# Substitutions in a minibinder against guanylate kinase

The target is guanylate kinase from Cyanophyceae: MGFSRDSQRVVVITGPSGVGKGTLLQQLQQKYPQIHISISATTRSPRAGEVEGQHYFFVSPAEFQTMVTGGELLEWAEFAGNCYGTPRKPVETQVSQGNLVILEIEVEGARQVRQTFPDALQIFVLPPSLGELEKRLRSRGQDSEAAIDRRLDKAKEELAAAPEFDVQVVNDHLPTALATLEMALFGPHDSPGDPLPPEVLHHPEALGDPKALDDSKALEHPPTA

The starting binder is: MRTAAELMAEIESDDPEEVMRRFLATGPDFPFAEVLQAAEERFPDRDAQRRLLRVFLDHELRR

A model of the two together, with the target as the first chain:
């Protein structure tokens, strides 16, 4: 037996850099305001223009380690000398409010979520062709050959993991890719031809509609961009 | 016309990396999504699928 409809309130979306995940997610959020994209915690310092609780929860390395040992993260990884992770409680809060929560995370994070939140639906976004992806990853012509090789190796690693995901979506034509995503998000897992009724997005325990809110309060309210 | 899955099924080996090396020698180009589906049909084990697909990706993205 597959997932129940209630268990599909948490969705992992993964795919290689350059595949167009950001555009797909932006379009989904515009169409479905109840979709919330999770906000990660990081040990990295904020860059100019980044806002606490909107782009990241900026925490110290000591705080991050406490979150790791306390089981407070659905997934985490080290990247470029800093840690990144998905706090469990904000995700659970959004779900309790009747929202659909998207975790936009990397493959290793998705593997961890299969242990920490096994009911999450996991979607991998594929490029329309490897040639187009390679062109993007080699882009701009300013990068060293070593940097390009690292990006290509990362993409190969990610693409080779695509079978680990529940659903693969080819992002060739934006409206078609969106329709495929909508069927995966709102249809029964074991019955891909049956879209979920709209009321499934309003969790039975939710008393109100999703609401837009200040990103400093994103953990308790609608998705931040 | 032969699908990637049909061609891959004809290769007699239990080593996913060898299967892909021989598959690539057959000539036709296939989109990644079709090769991915063929890998899933050919090997039930996820590690075997990943290893098979890595050989394909190394061929296609390094030339």
């Amino acid at each position: 037996m597959g997932f129940s409809r209630d268990s599909q309130r948490v969705v992992v979306i993964t795919g290689p850099s350059g595949v167009g995940k950001g555009t797909l997610l932006q379009q989904l959020q515009q169409k479905y305001p109840q979709i919330h994209i999770s906000i990660s915690a990081t040990t990295r310092s904020p860059r100019a223009g980044e806002v606490e609780g909107q782009h990241y929860f900026f925490v110290s390395p000591a705080e991050f380690q406490t979150m790791v040992t306390g089981g407070e993260l659905l997934e985490w990884a080290e990247f470029a000398g800093n840690c990144y992770g998905t706090p469990r409680k904000p995700v659970e809060t959004q779900v309790s409010q009747g929202n659909l929560v998207i975790l936009e995370i990397e493959v290793e994070g998705a593997r961890q979520v299969r242990q920490t939140f096994p009911d999450a639906l996991q979607i991998f976004v594929l490029p329309p062709s490897l040639g187009e992806l390679e062109k993007r990853l080699r882009s701009r012509g300013q990068d060293s050959e070593a940097a390009i090789d690292r990006r290509l190796d990362k993409a190969k690693e990610e693409l080779a993991a695509a079978p680990e995901f529940d659903v693969q979506v080819v992002n060739d034509h934006l409206p078609t890719a969106l329709a495929t995503l909508e069927m995966a998000l709102f249809g029964p897992h074991d019955s891909p031809g049956d879209p979920l009724p709209p009321e499934v997005l309003h969790h039975p325990e939710a008393l109100g509609d999703p609401k837009a809110l200040d990103d400093s309060k994103a953990l308790e309210h609608p998705p931040t961009a | 016309m032969r699908t990637a899955a049909e061609l891959m099924a004809e290769i007699e080996s239990d080593d996913p990396e060898e299967v892909m090396r021989r598959f690539l020698a057959t000539g036709p180009d296939f989109p990644f999504a079709e090769v991915l589906q063929a890998a899933e049909e050919r090997f039930p084990d996820r590690d075997a699928q990943r290893r098979l697909l890595r050989v394909f990706l190394d061929h296609e993205l390094r030339r």

All structures and outcomes here are computational predictions for the binding interface, not measurements.

## 1. Asp58Phe/Leu61Glu

Is Asp58Phe/Leu61Glu predicted to let the binder engage the target more strongly than the parent sequence, meaning the best design so far?

Result: No, far less strongly. In the binder's fourth helix, Asp58 forms a salt bridge with target Lys156, and Leu61 rests against target Leu130, Glu134 and Lys156. Phe58 still touches the lysine and its neighbors but cannot pair with its charge, while Glu61 makes no lasting contact. Either loss could be responsible.

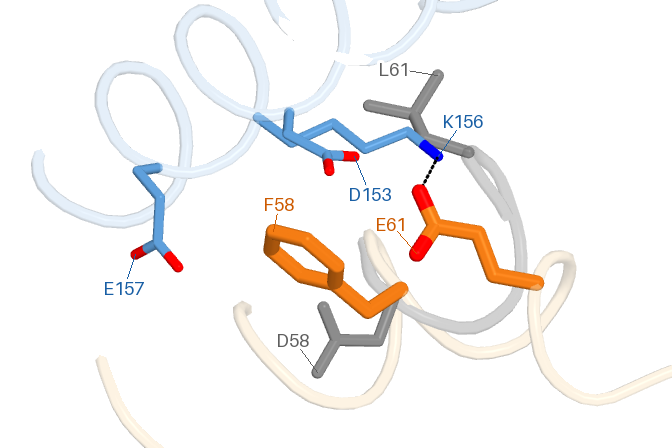
Asp58Phe/Leu61Glu, with the old binder overlaid on the new pose, shows old side chains in gray, new ones in orange and target Asp153, Lys156 and Glu157 in blue. Dashes in these pictures mark polar contacts in a single prediction; some don't hold up in repeat predictions, and the text doesn't count them.

## 2. Leu57Arg/Leu61Asn

Could Leu57Arg/Leu61Asn weaken the interaction?

Result: Yes, the prediction is much weaker, with no reliable placement of the binder. In the parent sequence, Leu57 covers target Leu130, Lys156, Leu159 and Ala160, with Leu61 one turn along. Polar replacements probably suit this largely hydrophobic patch poorly.

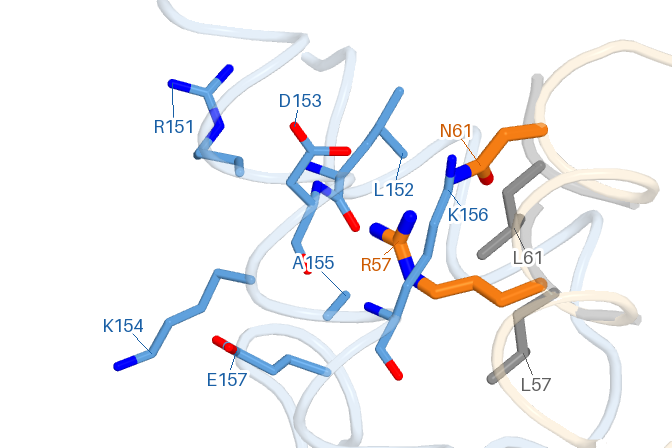
Leu57Arg/Leu61Asn is overlaid on the earlier pose, beside target Arg151 through Glu157.

## 3. Arg46Val

Is the Arg46Val variant predicted to bind worse than the parent sequence?

Result: Yes, far worse. Arg46, in the fourth helix, lies against target Pro163 and Glu164. Valine is shorter and uncharged, but this variant's pose is too uncertain for contacts to explain the drop.

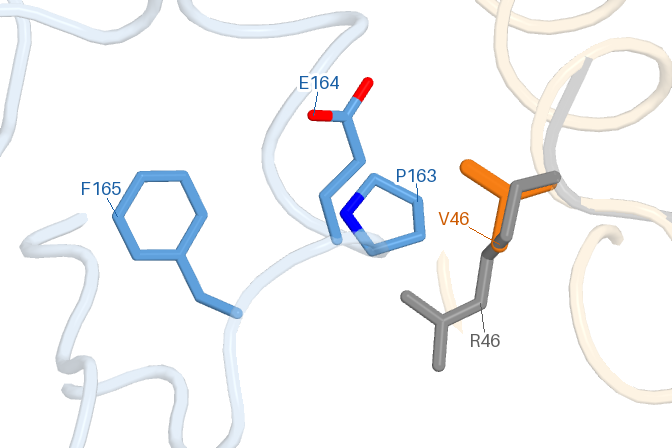
Arg46Val is overlaid on the earlier pose, near target Pro163, Glu164 and Phe165.

## 4. Leu53Met/Leu57Met

Which way does predicted affinity move with Leu53Met/Leu57Met?

Result: Sharply downward. Both leucines touch target Ala160, and neither methionine does. Met57 also leaves target Leu130 and Lys156, and the binder shifts. Hydrophobicity alone seems insufficient here, and flexible methionines may fit less well than branched leucines.

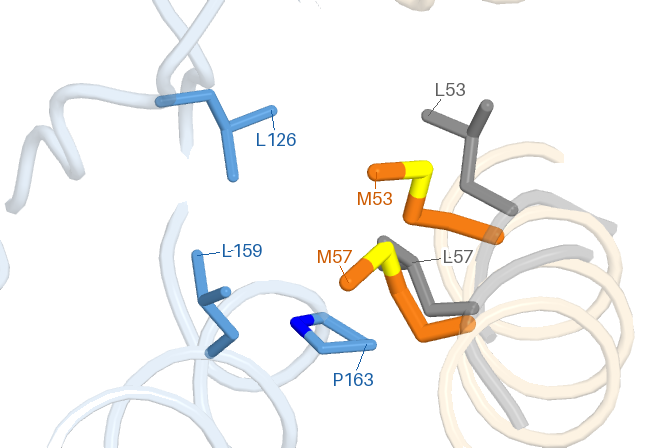
Leu53Met/Leu57Met is shown near target Leu126, Leu159 and Pro163, with the old binder overlaid on the new pose.

## 5. Asp58Trp

How does predicted affinity change with Asp58Trp?

Result: It falls steeply. The salt bridge to target Lys156 disappears, the tryptophan finds no stable partner, and the binder sits differently. Together with design 1, this suggests that aromatic bulk cannot replace the charge pair.

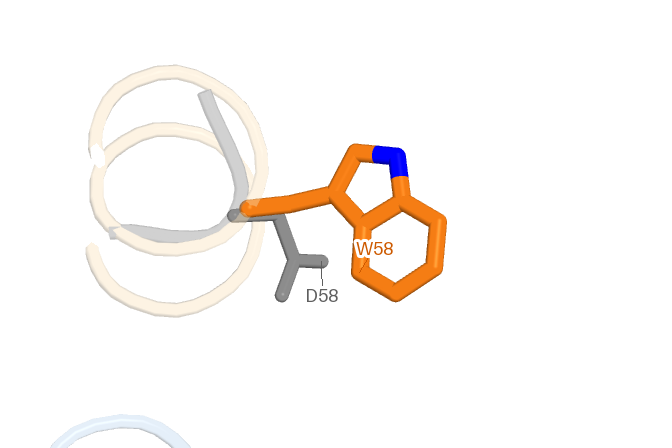
Asp58Trp is shown with the old binder overlaid on the new pose and no target residue close enough to draw.

## 6. Gln49Met/Glu60Asp

Is Gln49Met/Glu60Asp expected to make the binder engage the target more strongly?

Result: No, much less strongly. Both sites are in the fourth helix. Met49 loses the glutamine's contact with target Pro163, and the shorter Asp60 only grazes target Leu130. The binder slides, taking its Phe32 from target Leu130 and Leu159 toward Pro127 and Pro128. The effects of the two substitutions cannot be separated.

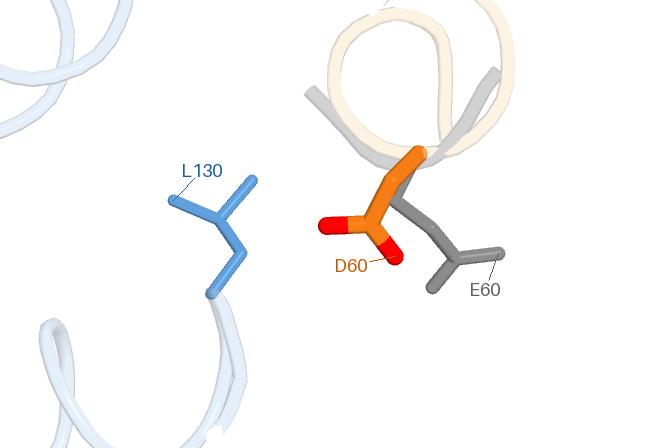
Glu60Asp is shown near target Leu130, with the old binder overlaid on the new pose.

## 7. Phe32Val/Leu36Ile/Phe56Lys/Arg62Met

Could Phe32Val/Leu36Ile/Phe56Lys/Arg62Met weaken the interaction?

Result: Yes, it is predicted to weaken greatly. The pose changes. In the third helix, Val32 keeps target Leu126 but loses Leu130 and Leu159, while Ile36 keeps target Pro163 but loses Ala162. Lys56 gives up the phenylalanine's contact with target Leu130. Met62 removes a positive charge near target Lys156, but any benefit is probably outweighed by lost hydrophobic packing.

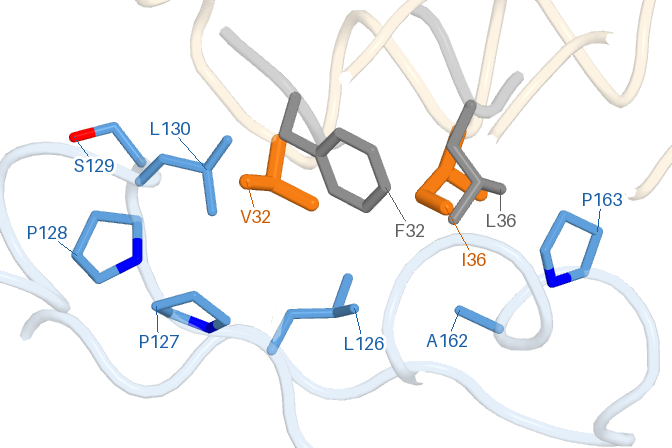
Phe32Val and Leu36Ile are shown with target Leu126 through Leu130, Ala162 and Pro163.

## 8. Leu61Gln

Is the Leu61Gln variant a worse binder in the model than the parent sequence?

Result: Yes, much worse, and no dependable pose emerges. This isolates position 61, which faces target Leu130, Glu134 and Lys156. Like the earlier glutamate and asparagine, glutamine is polar, suggesting that the site needs a hydrophobic side chain.

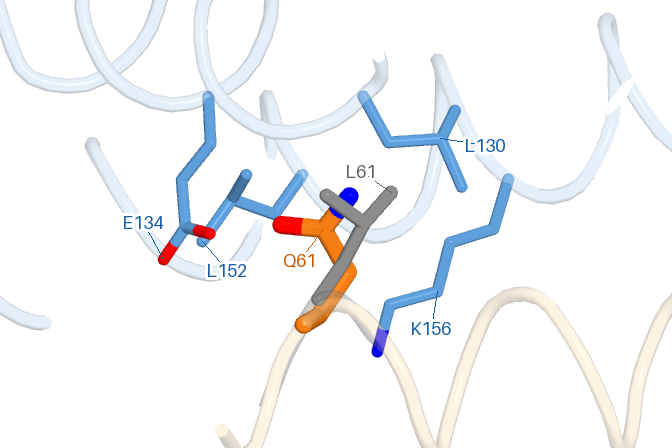
Leu61Gln is overlaid on the earlier pose, among target Leu130, Glu134, Leu152 and Lys156.

## 9. Glu60Ala

In which direction does computed affinity move with Glu60Ala?

Result: It stays about level, and the parent sequence is kept. Alanine hardly reaches target Leu130, which the glutamate lies against. Binder Phe32 slides toward target Pro128 much as in design 6, so that shift alone probably does not explain the earlier drop.

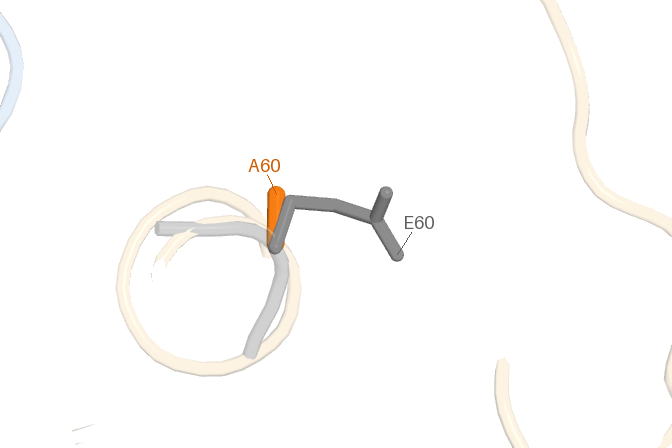
Glu60Ala is shown with the old binder overlaid on the new pose and no target residue within drawing range.

## 10. Met1Pro/Arg46Val/Leu57Val/Leu61Phe

What happens to predicted affinity with Met1Pro/Arg46Val/Leu57Val/Leu61Phe?

Result: It drops a long way, and the binder cannot be placed with confidence. Met1 lies in a loop with no regular target contact, whereas the other three sites are at the interface. Arg46Val already does this much harm alone, so little can be concluded about the rest.

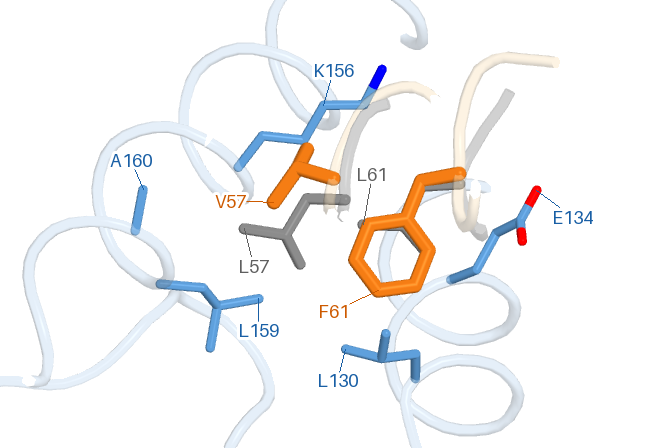
Leu57Val and Leu61Phe are overlaid on the earlier pose, near target Leu130, Glu134, Lys156, Leu159 and Ala160.

## 11. Arg46Ser

Will Arg46Ser let the binder engage the target more strongly in the model?

Result: No, about as strongly, so it is not carried forward. The arginine's contacts with target Pro163 and Glu164 vanish, and serine just brushes target Pro192 in a different pose. Arginine therefore seems dispensable, though the contacts do not explain why serine fares better than valine.

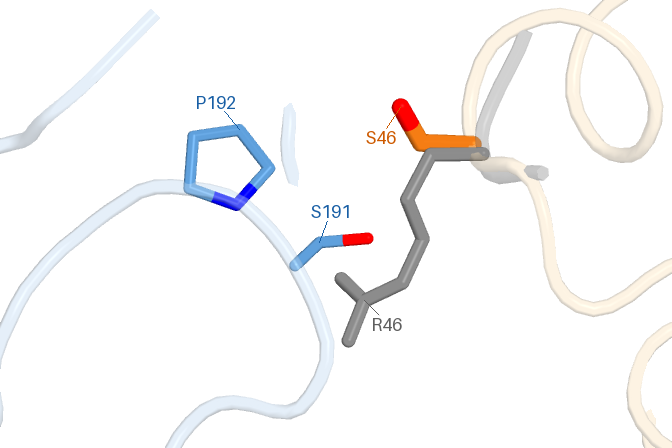
Arg46Ser is shown near target Ser191 and Pro192, with the old binder overlaid on the new pose.

## 12. Phe32Ser

Could Phe32Ser weaken the interaction?

Result: Yes, the predicted loss is large, and the pose becomes uncertain. The binder's phenylalanine ring spans target Leu126, Leu130 and Leu159. A small, polar serine presumably cannot cover this leucine cluster.

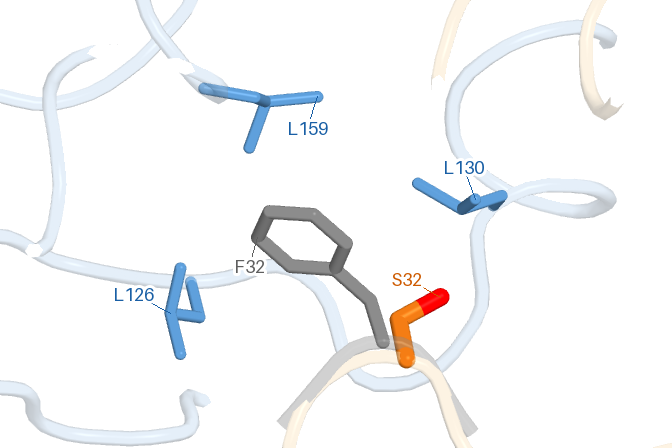
Phe32Ser is overlaid on the earlier pose, facing target Leu126, Leu130 and Leu159.

## 13. Leu36Phe/Phe56Ala/Leu57Glu/Leu61Ile

Is the Leu36Phe/Phe56Ala/Leu57Glu/Leu61Ile variant expected to bind worse than the parent sequence?

Result: Yes, far worse, with no trustworthy pose. Binder Phe56, Leu57 and Leu61 all surround target Leu130, while binder Leu36 meets target Ala162 and Pro163. Removing a ring and adding a charge beside Leu130 are plausible causes, but neither is tested alone.

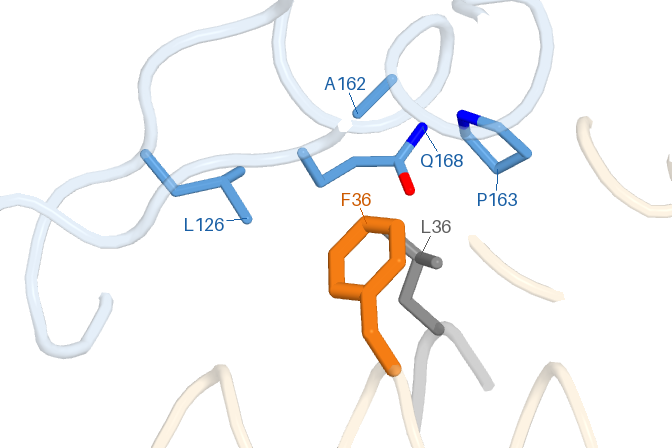
Leu36Phe is shown with target Leu126, Ala162, Pro163 and Gln168.

## 14. Glu40Gln

Which way does predicted affinity move with Glu40Gln?

Result: Upward, and this design becomes the parent sequence. Position 40, in the third helix, touches target Pro163 both before and after, so the contacts do not explain the gain. Glutamine keeps glutamate's shape without its charge, which may be easier to accommodate against a nonpolar proline.

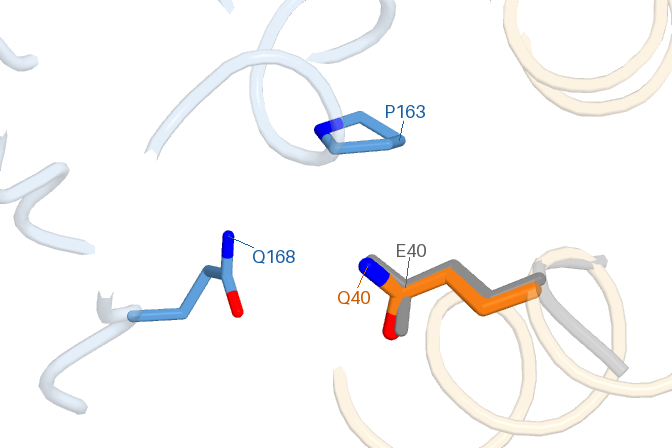
Glu40Gln is shown beside target Pro163 and Gln168.

## 15. Arg50Met

How does predicted affinity respond to Arg50Met?

Result: It falls. In the parent sequence, Arg50 of the fourth helix touches target Ala160 and forms a salt bridge with target Glu164, despite the like charge of target Arg111 nearby. Methionine lies against target Pro163 and Glu164 without pairing charges, and binder Arg54 loses its bridge to target Asp153. These attractions apparently matter more than the repulsion removed.

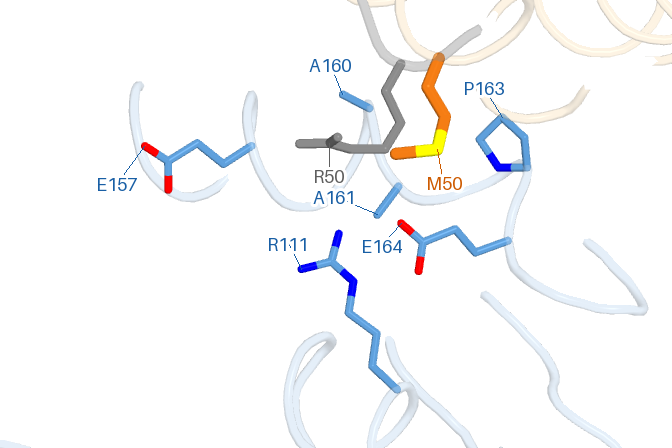
Arg50Met is shown with target Arg111, Glu157, Ala160, Ala161, Pro163 and Glu164.

## 16. Arg46Val/Arg54Tyr

Is Arg46Val/Arg54Tyr predicted to let the binder engage the target more strongly?

Result: Yes, more strongly, and both substitutions join Gln40 in the parent sequence. Val46 keeps contact with target Glu164 and removes a positive charge near target Arg114. Tyr54 gives up a salt bridge to target Asp153, which binder Arg62 takes over, and lays its ring along target Lys156, Glu157 and Ala160. Broader packing may help, but neither substitution is isolated in this background. The contrast with design 3 shows that Val46's outcome depends on the surrounding sequence.

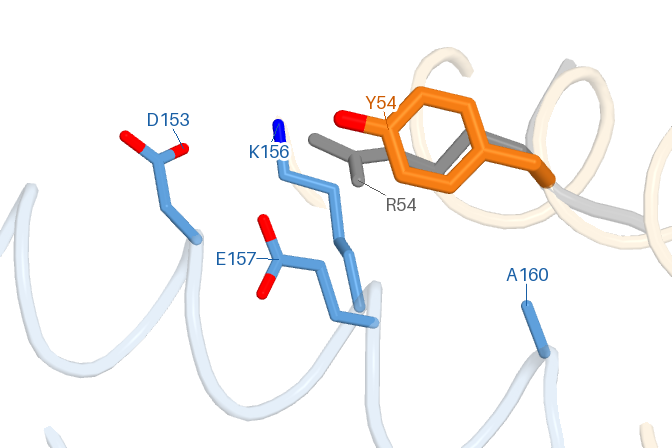
Arg54Tyr is shown with target Asp153, Lys156, Glu157 and Ala160.

## 17. Leu61Phe

Could Leu61Phe weaken the interaction?

Result: Unlikely; predicted binding stays similar, and the parent sequence is unchanged. The ring keeps leucine's contacts with target Leu130, Glu134 and Lys156 and adds Leu159, while binder Arg62 loses its bridge to target Asp153. The site appears to accept a larger side chain that remains hydrophobic.

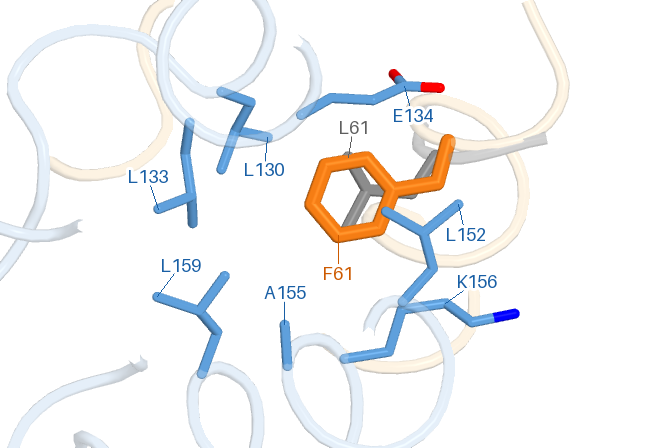
Leu61Phe is shown among target Leu130, Leu133, Glu134, Leu152, Ala155, Lys156 and Leu159.

## 18. Leu24Ile/Leu52Ala/Leu57Val/Leu61Phe

Is the Leu24Ile/Leu52Ala/Leu57Val/Leu61Phe variant predicted to bind worse than the parent sequence?

Result: No, it is better, and all four substitutions are kept. Positions 24 and 52, in the second and fourth helices, make no persistent target contact before or after. Val57 holds target Lys156 and Leu159 but releases Leu130 and Ala160, while Phe61 now reaches target Leu152 and Ala155 as well as the leucine's former partners. The smaller valine may give the ring room to settle. Phe61 alone brings no gain, so at least one companion matters, though which is unresolved.

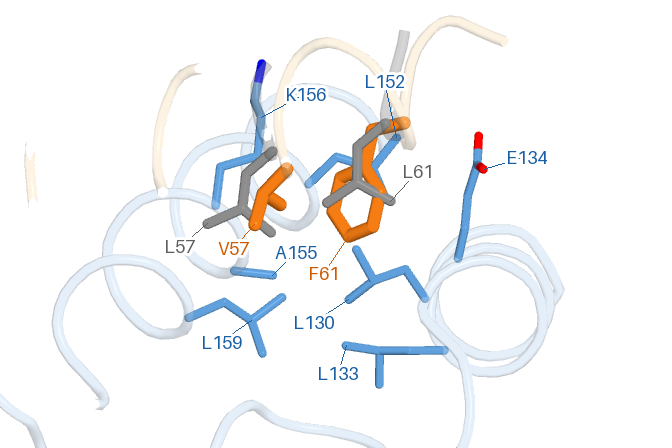
Leu57Val and Leu61Phe are shown with target Leu130, Leu133, Glu134, Leu152, Ala155, Lys156 and Leu159.

## What the predictions favor

Design 18 is the best overall, with a confidently modelled interface and far better predicted binding than the start. It carries Leu24Ile/Glu40Gln/Arg46Val/Leu52Ala/Arg54Tyr/Leu57Val/Leu61Phe.

Its sequence is: MRTAAELMAEIESDDPEEVMRRFIATGPDFPFAEVLQAAQERFPDVDAQRRALYVFVDHEFRR

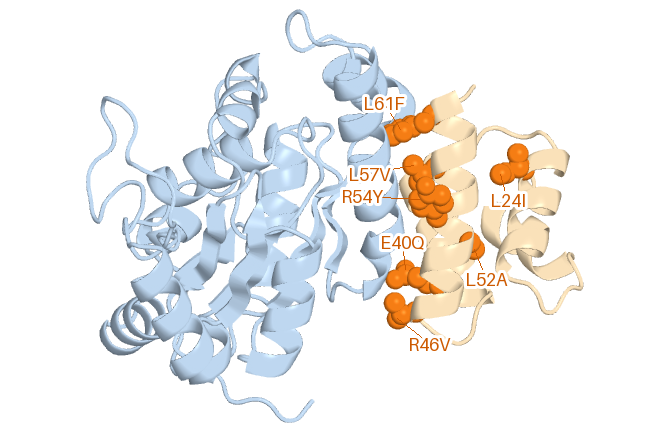
The final complex shows the target in pale blue, the binder in pale orange and side chains that differ from the start as orange spheres.

The predictions favor hydrophobic cover over target Leu126, Leu130 and Leu159. On the binder, that means a large ring at 32, supported by Leu36 and Phe56, a branched nonpolar residue at 57, and leucine or phenylalanine at 61. The best design pairs Val57 with Phe61.

Around this core, the models favor binder Asp58 paired with target Lys156 and binder Arg50 paired with target Glu164. Target Pro163 is met by the binder's uncharged Gln40, Gln49 and Leu53. Binder Tyr54, lying along the target helix, does well together with Val46, although valine alone fares badly in the starting sequence.

The changes to avoid, by these predictions, are shrinking binder Phe32, placing polar or charged residues at 57 or 61, putting methionines at both 53 and 57, and trading the salt bridges at 50 or 58 for hydrophobic bulk.